# An antibody Fv against a metal-dependent transcriptional regulator

Target, a metal-dependent transcriptional regulator from a Tissierellia bacterium: MKLYESAEDYLETILMLSEELEQVRSVDVANKMSFSKASVSVAMKKLREQNLVEFDSDGGIHLLPKGREIAERVYQKHMAIARFLRQIGVDPVTATQEACKIEHDISEDTFLKLIAHSQAIEEMKNS

Starting Fv: VH: EVQLVESGGGLVKPGGSLKLSCAASGFYFILYSMSWVRQTPEKRLEWVATIEQYENEIYYPDSVKGRFTISRDNAKNSLYLQMSSLRSEDTAMYYCARIFAHSKKYPRFYYWGQGTSVTVSS VL: EIVLTQSPALMAASPGEKVTITCSVSLSSSGSKFFWYQQKSETSPKPWIYGKSKLESGVPVRFSGSGSGTSYSLTISSMEAEDAATYYCQQNYDNRSTFGGGTKLEIK

Folding the sequences together gives this model.
Amino acid sequence: MKLYESAEDYLETILMLSEELEQVRSVDVANKMSFSKASVSVAMKKLREQNLVEFDSDGGIHLLPKGREIAERVYQKHMAIARFLRQIGVDPVTATQEACKIEHDISEDTFLKLIAHSQAIEEMKNS
Amino acid sequence: EVQLVESGGGLVKPGGSLKLSCAASGFYFILYSMSWVRQTPEKRLEWVATIEQYENEIYYPDSVKGRFTISRDNAKNSLYLQMSSLRSEDTAMYYCARIFAHSKKYPRFYYWGQGTSVTVSS
Amino acid sequence: EIVLTQSPALMAASPGEKVTITCSVSLSSSGSKFFWYQQKSETSPKPWIYGKSKLESGVPVRFSGSGSGTSYSLTISSMEAEDAATYYCQQNYDNRSTFGGGTKLEIK
């Protein structure tokens, strides 16, 4: 239930969709996240009030600079955890799905230690 | 807030050496590929070096390959450029840049520092 | 070795005029990526357009990008005083980047 309802997950989804679509609309976000139109509408209102997104006259969603930095940060954390999971033998699809769940439930310090270990594994492979 | 602060620029004679530094803050430095880009007195932009985090890959254009070395210290959130065998055409403002490269689809220089000036002159 | 040639090197436009800046690429390569940057005096360049036509966050909608193959353009539908700047195109292919020579755009 909570997996995709955080403000950070909405911002990440908008970022990913903006690389796939010419224009991102609330319906695209709802479809991607499998959420109701009502839930997405409430979330978009909050993000706009926080100056994280804006809407153009055609209803297109655009990340504002602060929203984009949050989206990129969340995306990079998810990709880094997914990479670690693949390094320990998790299949790519499962690694991507479970990286999001893991990111939500671990502390900042744990995340940084995990990434440092992931980098050490890569350095061993390249030496 | 993302900040990139370059230092170490100065005046150096041809054939000399100089080491530039870039202090990064406001983001997880270890997760990002980083680059040096320079702007000549004629206002031309030139990519100088890139260092990737995960693949430990380093790239240079032919104009500086063998003379410049990019490196990073993730514990200190710092990026470096060791320059040697400097020539007058290396005179430029040197920028540290963070790459915006989520899925390798649109890698570009997204955040830039304010630059540090290097002058190679006798 | 991919060379980008921008045209014109210098131009001026009155408020409200349509502005088009072009960038020619010496060799069309499968998988190359294309970008635009805006630079104002005494500041570092800012990302402006990516993926040839996508606006970076915070870029006014009067800007647009287009092109394919060896020819790309940046267009301002209605010039405003704040758009006076130098614009650079950039390509990335096989982890190597080159920039165009820049187009300085002034307000009349």

The site is mostly helical. CDR-H1 meets a hydrophobic patch around target Phe111 and Ile115, and CDR-H2 reaches target Arg83. CDR-H3 covers target Leu15 and Tyr75, bordered by Glu19, Arg68 and Glu72, while CDR-L2 binds nearby backbone. Numbering is sequential along each chain.

All structures and binding effects described here are computed, not measured. Each variant is built on and compared with the parent, the best design so far.

## CDR-H1 and the centre of CDR-H3

Heavy-chain Tyr28Phe and Tyr32Phe remove two hydroxyls. Tyr28 hydrogen-bonds to target Glu108, and Tyr32 rests against target Glu72. The complex is predicted to form less readily, and the parent stays. The variant cannot be placed reliably, so contacts offer no explanation.

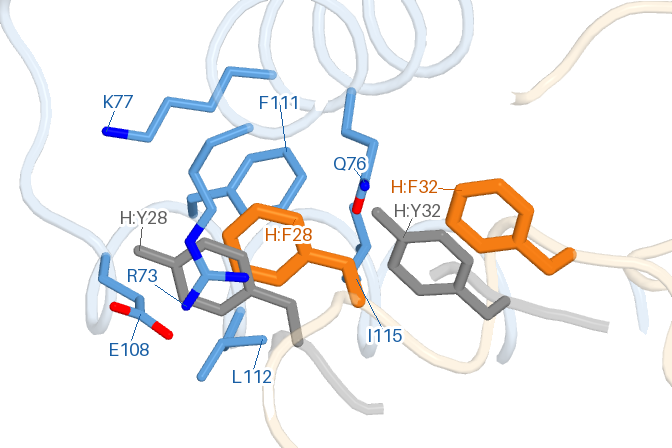
Heavy-chain Tyr28Phe and Tyr32Phe near target Arg73, Glu108 and Phe111, with old side chains gray, new ones orange and target residues blue. Dashes in these pictures mark polar contacts in a single prediction; only those that persist from model to model count as bonds in the text.

Heavy-chain Phe100Tyr and His102Ile replace residues touching target Arg68 and Glu72, and Leu15 and Tyr75, respectively. Predicted binding improves greatly, and both changes carry forward. Tyr100 hydrogen-bonds to target Glu19, while Ile102 keeps the histidine's contacts and adds target Glu19 and Glu72. A branched hydrophobic side chain may fit this surface better, although neither change is isolated.

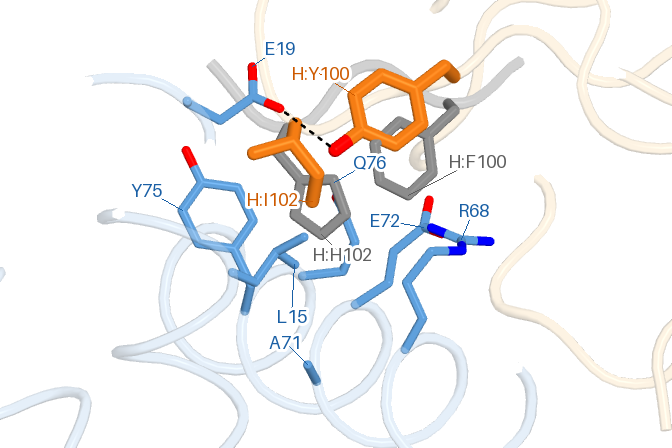
Heavy-chain His102Ile and Phe100Tyr with target Leu15, Glu19, Glu72 and Tyr75.

Heavy-chain Tyr28Phe, Ile30Phe and Tyr32Phe come next. The tyrosines hydrogen-bond to target Glu108 and Glu72, and Ile30 touches target Ile115 and Gln119. The combination compromises predicted affinity and is dropped. Phe30 reaches target Arg83, but both glutamate bonds disappear, possibly outweighing that gain.

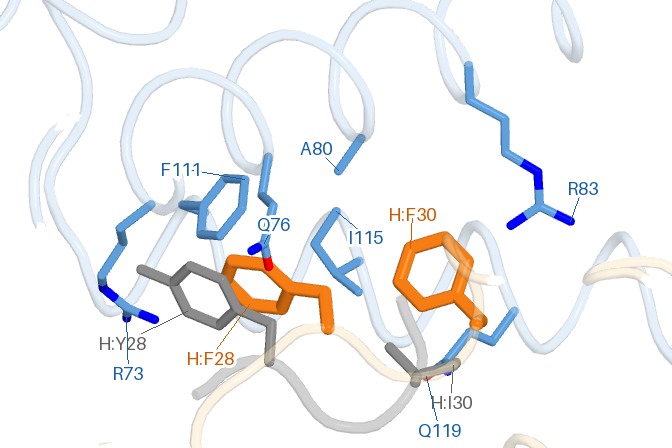
Heavy-chain Tyr28Phe and Ile30Phe with target Gln76, Arg83 and Phe111.

Heavy-chain Tyr28Phe and Ile30Phe alter the same contacts with target Glu108, Ile115 and Gln119 while leaving Tyr32 intact. Modelled engagement likely fades, so keeping Tyr32 is no rescue and the parent stands. The bond to target Glu108 is again absent, as is one from the heavy-chain Ala101 backbone to target Gln76. Either loss may matter.

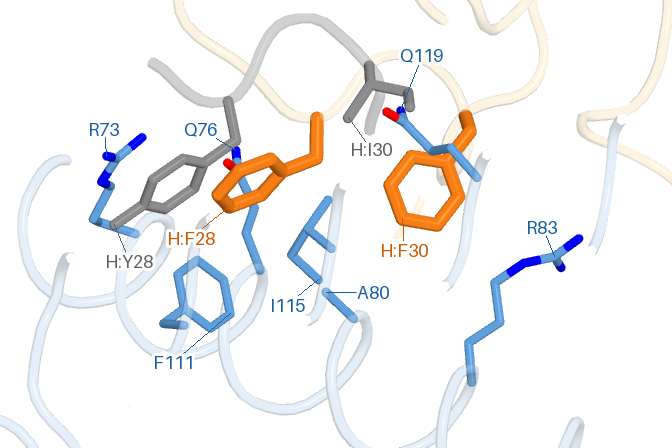
Heavy-chain Tyr28Phe and Ile30Phe with target Ala80, Phe111 and Ile115.

## CDR-H3 and neighbouring loops

Heavy-chain Ile102Trp is paired with light-chain Ser57Lys. Ile102 sits against target Leu15 and Tyr75, and Ser57 hydrogen-bonds to the target Leu63 backbone. Binding is predicted to be far looser, and neither change is kept. No reliable arrangement emerges, so crowding by tryptophan is only a guess.

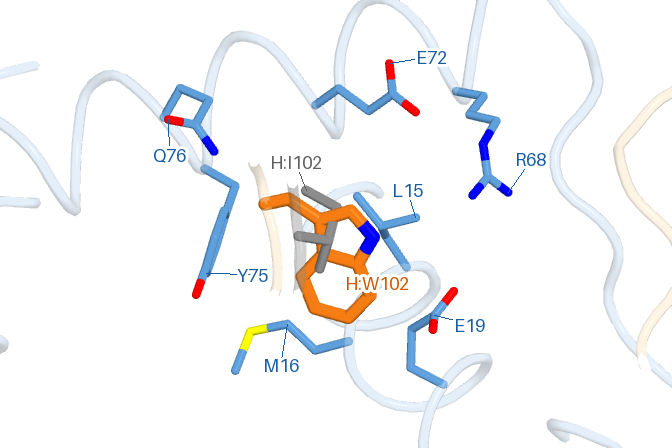
Heavy-chain Ile102Trp with target Leu15, Glu19 and Tyr75.

In the heavy-chain Arg98Asn, Ala101Phe and Tyr111Leu variant, the original arginine forms a salt bridge with target Glu72, the alanine backbone bonds to target Gln76, and the tyrosine has no stable contact. The complex is expected to form less readily, and the parent remains. Phe101 meets target Tyr75, Gln76 and Met79, but Asn98 and Leu111 make no lasting contact. The added packing may not offset losing the salt bridge and the heavy-chain Tyr100 bond to target Glu19.

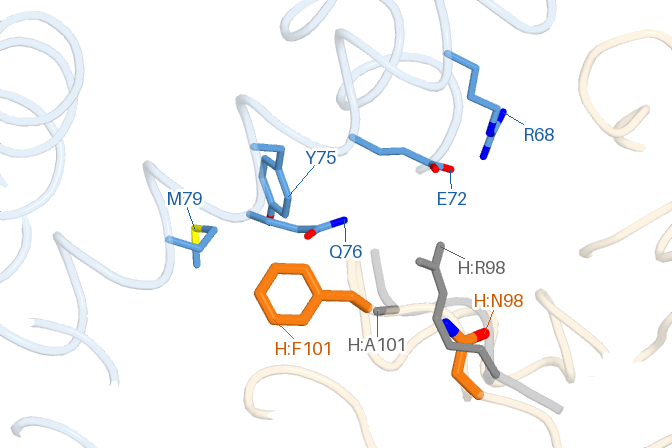
Heavy-chain Ala101Phe and Arg98Asn with target Glu72, Tyr75 and Met79.

Heavy-chain Tyr32Phe, Ile102Leu and Tyr110Glu alter two residues touching target Glu72 and, at position 110, one hydrogen-bonded to target Arg68. Computed binding deteriorates, and the variant is discarded. Phe32 and Leu102 no longer touch target Glu72, while Glu110 gives up the arginine contact and approaches that glutamate, probably repelling it.

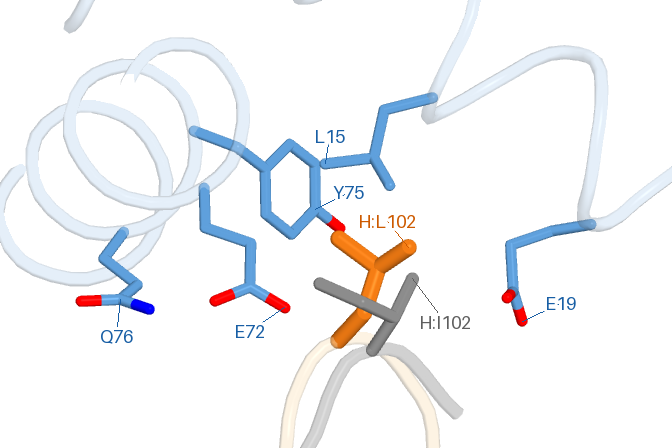
Heavy-chain Ile102Leu with target Leu15, Glu72 and Tyr75.

Heavy-chain Ile30Phe and Tyr32Phe are combined with the reversion Tyr100Phe. Ile30 touches target Ile115 and Gln119, and the tyrosines bond to target Glu72 and Glu19. The set boosts predicted affinity and becomes the parent. Phe30 adds target Arg83, Phe32 retains target Gln76, and Phe100 spreads across target Leu15, Glu19, Arg68 and Glu72. Heavy-chain Tyr28 also moves from target Glu108 to Gln76. Broader packing may compensate for the lost bonds, though the earlier results with both CDR-H1 changes suggest that context matters.

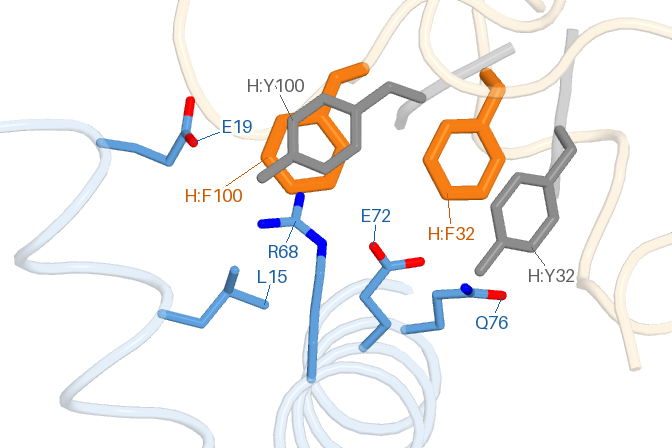
Heavy-chain Tyr100Phe and Tyr32Phe with target Leu15, Glu19 and Gln76.

## The surfaces around target Ile115 and Glu19

Heavy-chain Phe27Leu and Phe30Pro replace one ring that grazes target Gln76 and another lying across target Arg83, Ile115 and Gln119. Engagement is predicted to weaken, and the parent is retained. Leu27 remains peripheral and Pro30 only brushes target Gln119, suggesting a cost from lost packing at position 30.

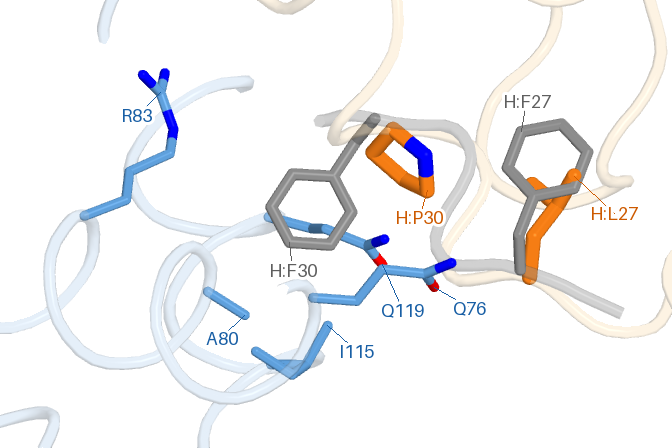
Heavy-chain Phe30Pro and Phe27Leu with target Gln76, Arg83 and Gln119.

Heavy-chain Ser103Met and Tyr106Asp both concern target Glu19: the serine bonds to its backbone and the tyrosine leans against it. The modelled complex is much looser, and the pair is rejected. Met103 merely skims target Tyr75, and Asp106 puts negative charge beside the glutamate. Repulsion and lost backbone bonds plausibly both contribute.

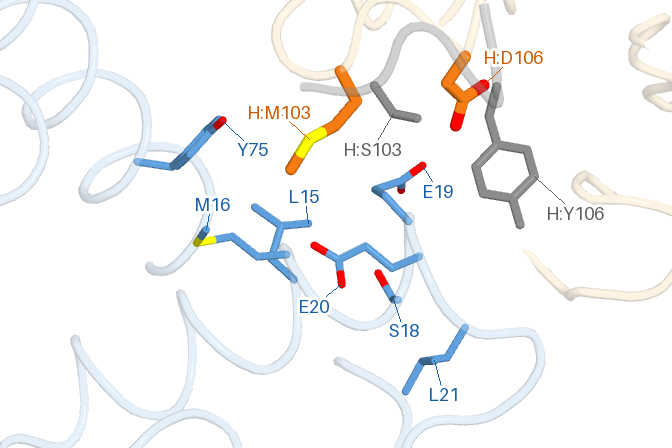
Heavy-chain Ser103Met and Tyr106Asp with target Glu19, Glu20 and Tyr75.

Heavy-chain Phe30Tyr and Tyr110Leu accompany light-chain Ser53Thr. Phe30 spans target Arg83, Ile115 and Gln119, Tyr110 bonds to target Arg68, and Ser53 lightly touches target Glu22. The complex is predicted to assemble less readily, leaving the parent in place. The binder shifts, with Tyr30 on target Phe111, Leu112 and Ile115, Leu110 scarcely reaching target Arg68, and Thr53 disengaged. Weakened contact with both arginines may be responsible.

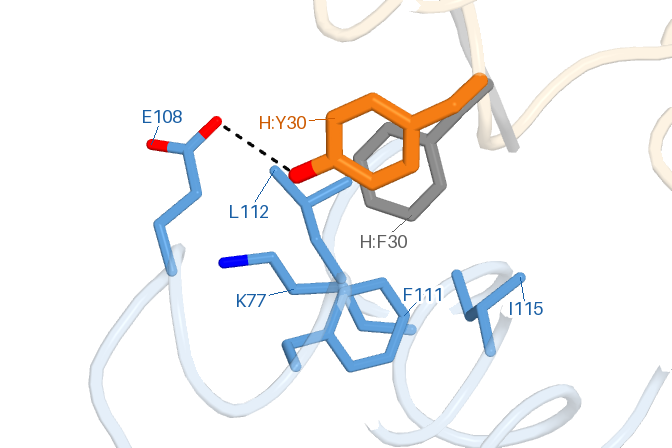
Heavy-chain Phe30Tyr with target Phe111, Leu112 and Ile115, the parent overlaid on the new pose.

Heavy-chain Phe27Tyr, Phe30Leu and Tyr106Arg affect a marginal contact with target Gln76, packing around target Ile115, and packing against target Glu19, respectively. Predicted binding declines, and none is kept. In a shifted pose, Tyr27 grazes target Glu69, Leu30 holds only target Ile115, and Arg106 finds no stable partner. Lost aromatic packing is a likely cause.

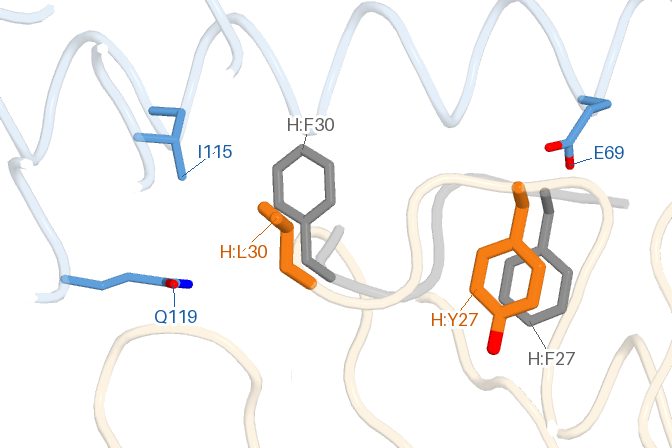
Heavy-chain Phe30Leu and Phe27Tyr with target Glu69, Ile115 and Gln119, the parent overlaid on the new pose.

## Around target Arg68 and Arg83

Heavy-chain Tyr106Arg and Tyr110Gly remove the rings lying against target Glu19 and Arg68. The pair sharply reduces computed affinity and is set aside. Arg106 hardly reaches the glutamate despite its complementary charge, and Gly110 makes no steady contact, suggesting that charge cannot replace these rings.

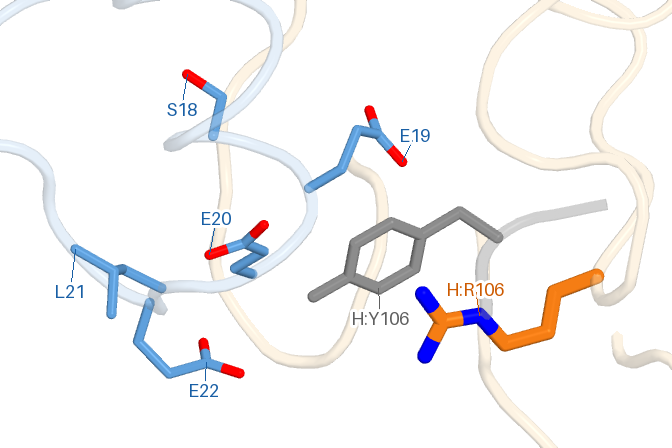
Heavy-chain Tyr106Arg with target Glu19, Glu20 and Glu22.

Heavy-chain Tyr28Phe is paired with Gln53Asp. Tyr28 now rests on target Gln76 and Phe111, bonding to the former through backbone, while Gln53 just reaches target Arg83. Modelled engagement likely intensifies, and both changes are adopted. Phe28 preserves the tyrosine's contacts, and Asp53 forms a salt bridge with the arginine. That bridge may explain the gain, with the hydroxyl dispensable once it has left target Glu108, but the changes are not tested separately.

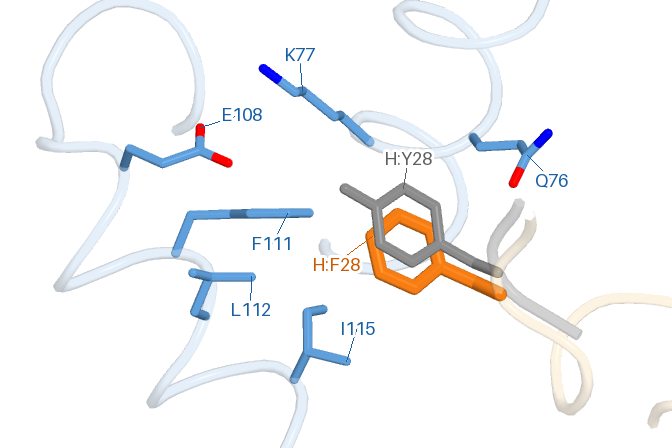
Heavy-chain Tyr28Phe with target Gln76, Glu108 and Phe111.

## The whole interface

The best design carries heavy-chain Tyr28Phe, Ile30Phe, Tyr32Phe, Gln53Asp and His102Ile. It is predicted to bind far better than the starting Fv, with a confidently modelled interface.

Final Fv: VH: EVQLVESGGGLVKPGGSLKLSCAASGFFFFLFSMSWVRQTPEKRLEWVATIEDYENEIYYPDSVKGRFTISRDNAKNSLYLQMSSLRSEDTAMYYCARIFAISKKYPRFYYWGQGTSVTVSS VL: EIVLTQSPALMAASPGEKVTITCSVSLSSSGSKFFWYQQKSETSPKPWIYGKSKLESGVPVRFSGSGSGTSYSLTISSMEAEDAATYYCQQNYDNRSTFGGGTKLEIK

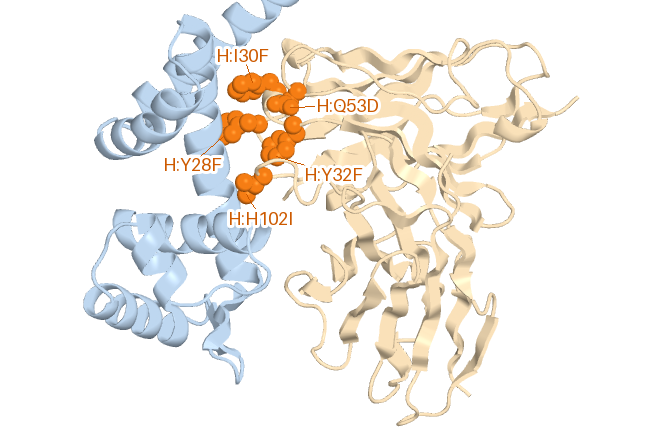
The final complex, with the target pale blue, the binder pale orange and side chains differing from the start as orange spheres.

The predictions favor hydrophobic packing bordered by matched charges. Phenylalanines at heavy-chain positions 28, 30 and 32, with heavy-chain Leu31, cover the helices bearing target Gln76 and Ile115, while heavy-chain Phe100 and Ile102 cover target Leu15. Around them, the preferred heavy-chain residues are Asp53 opposite target Arg83, Arg98 opposite target Glu72, and Tyr106 and Tyr110 against target Glu19 and Arg68. Light-chain Lys54 and Ser57 supply hydrogen bonds to target backbone.

Although all the evidence comes from combined changes, the predictions disfavor acidic residues beside target Glu19 or Glu72, loss of the rings at heavy-chain positions 30, 106 and 110, and tryptophan at heavy-chain 102. They also favor keeping the heavy-chain Tyr28 hydroxyl for as long as it bonds to target Glu108.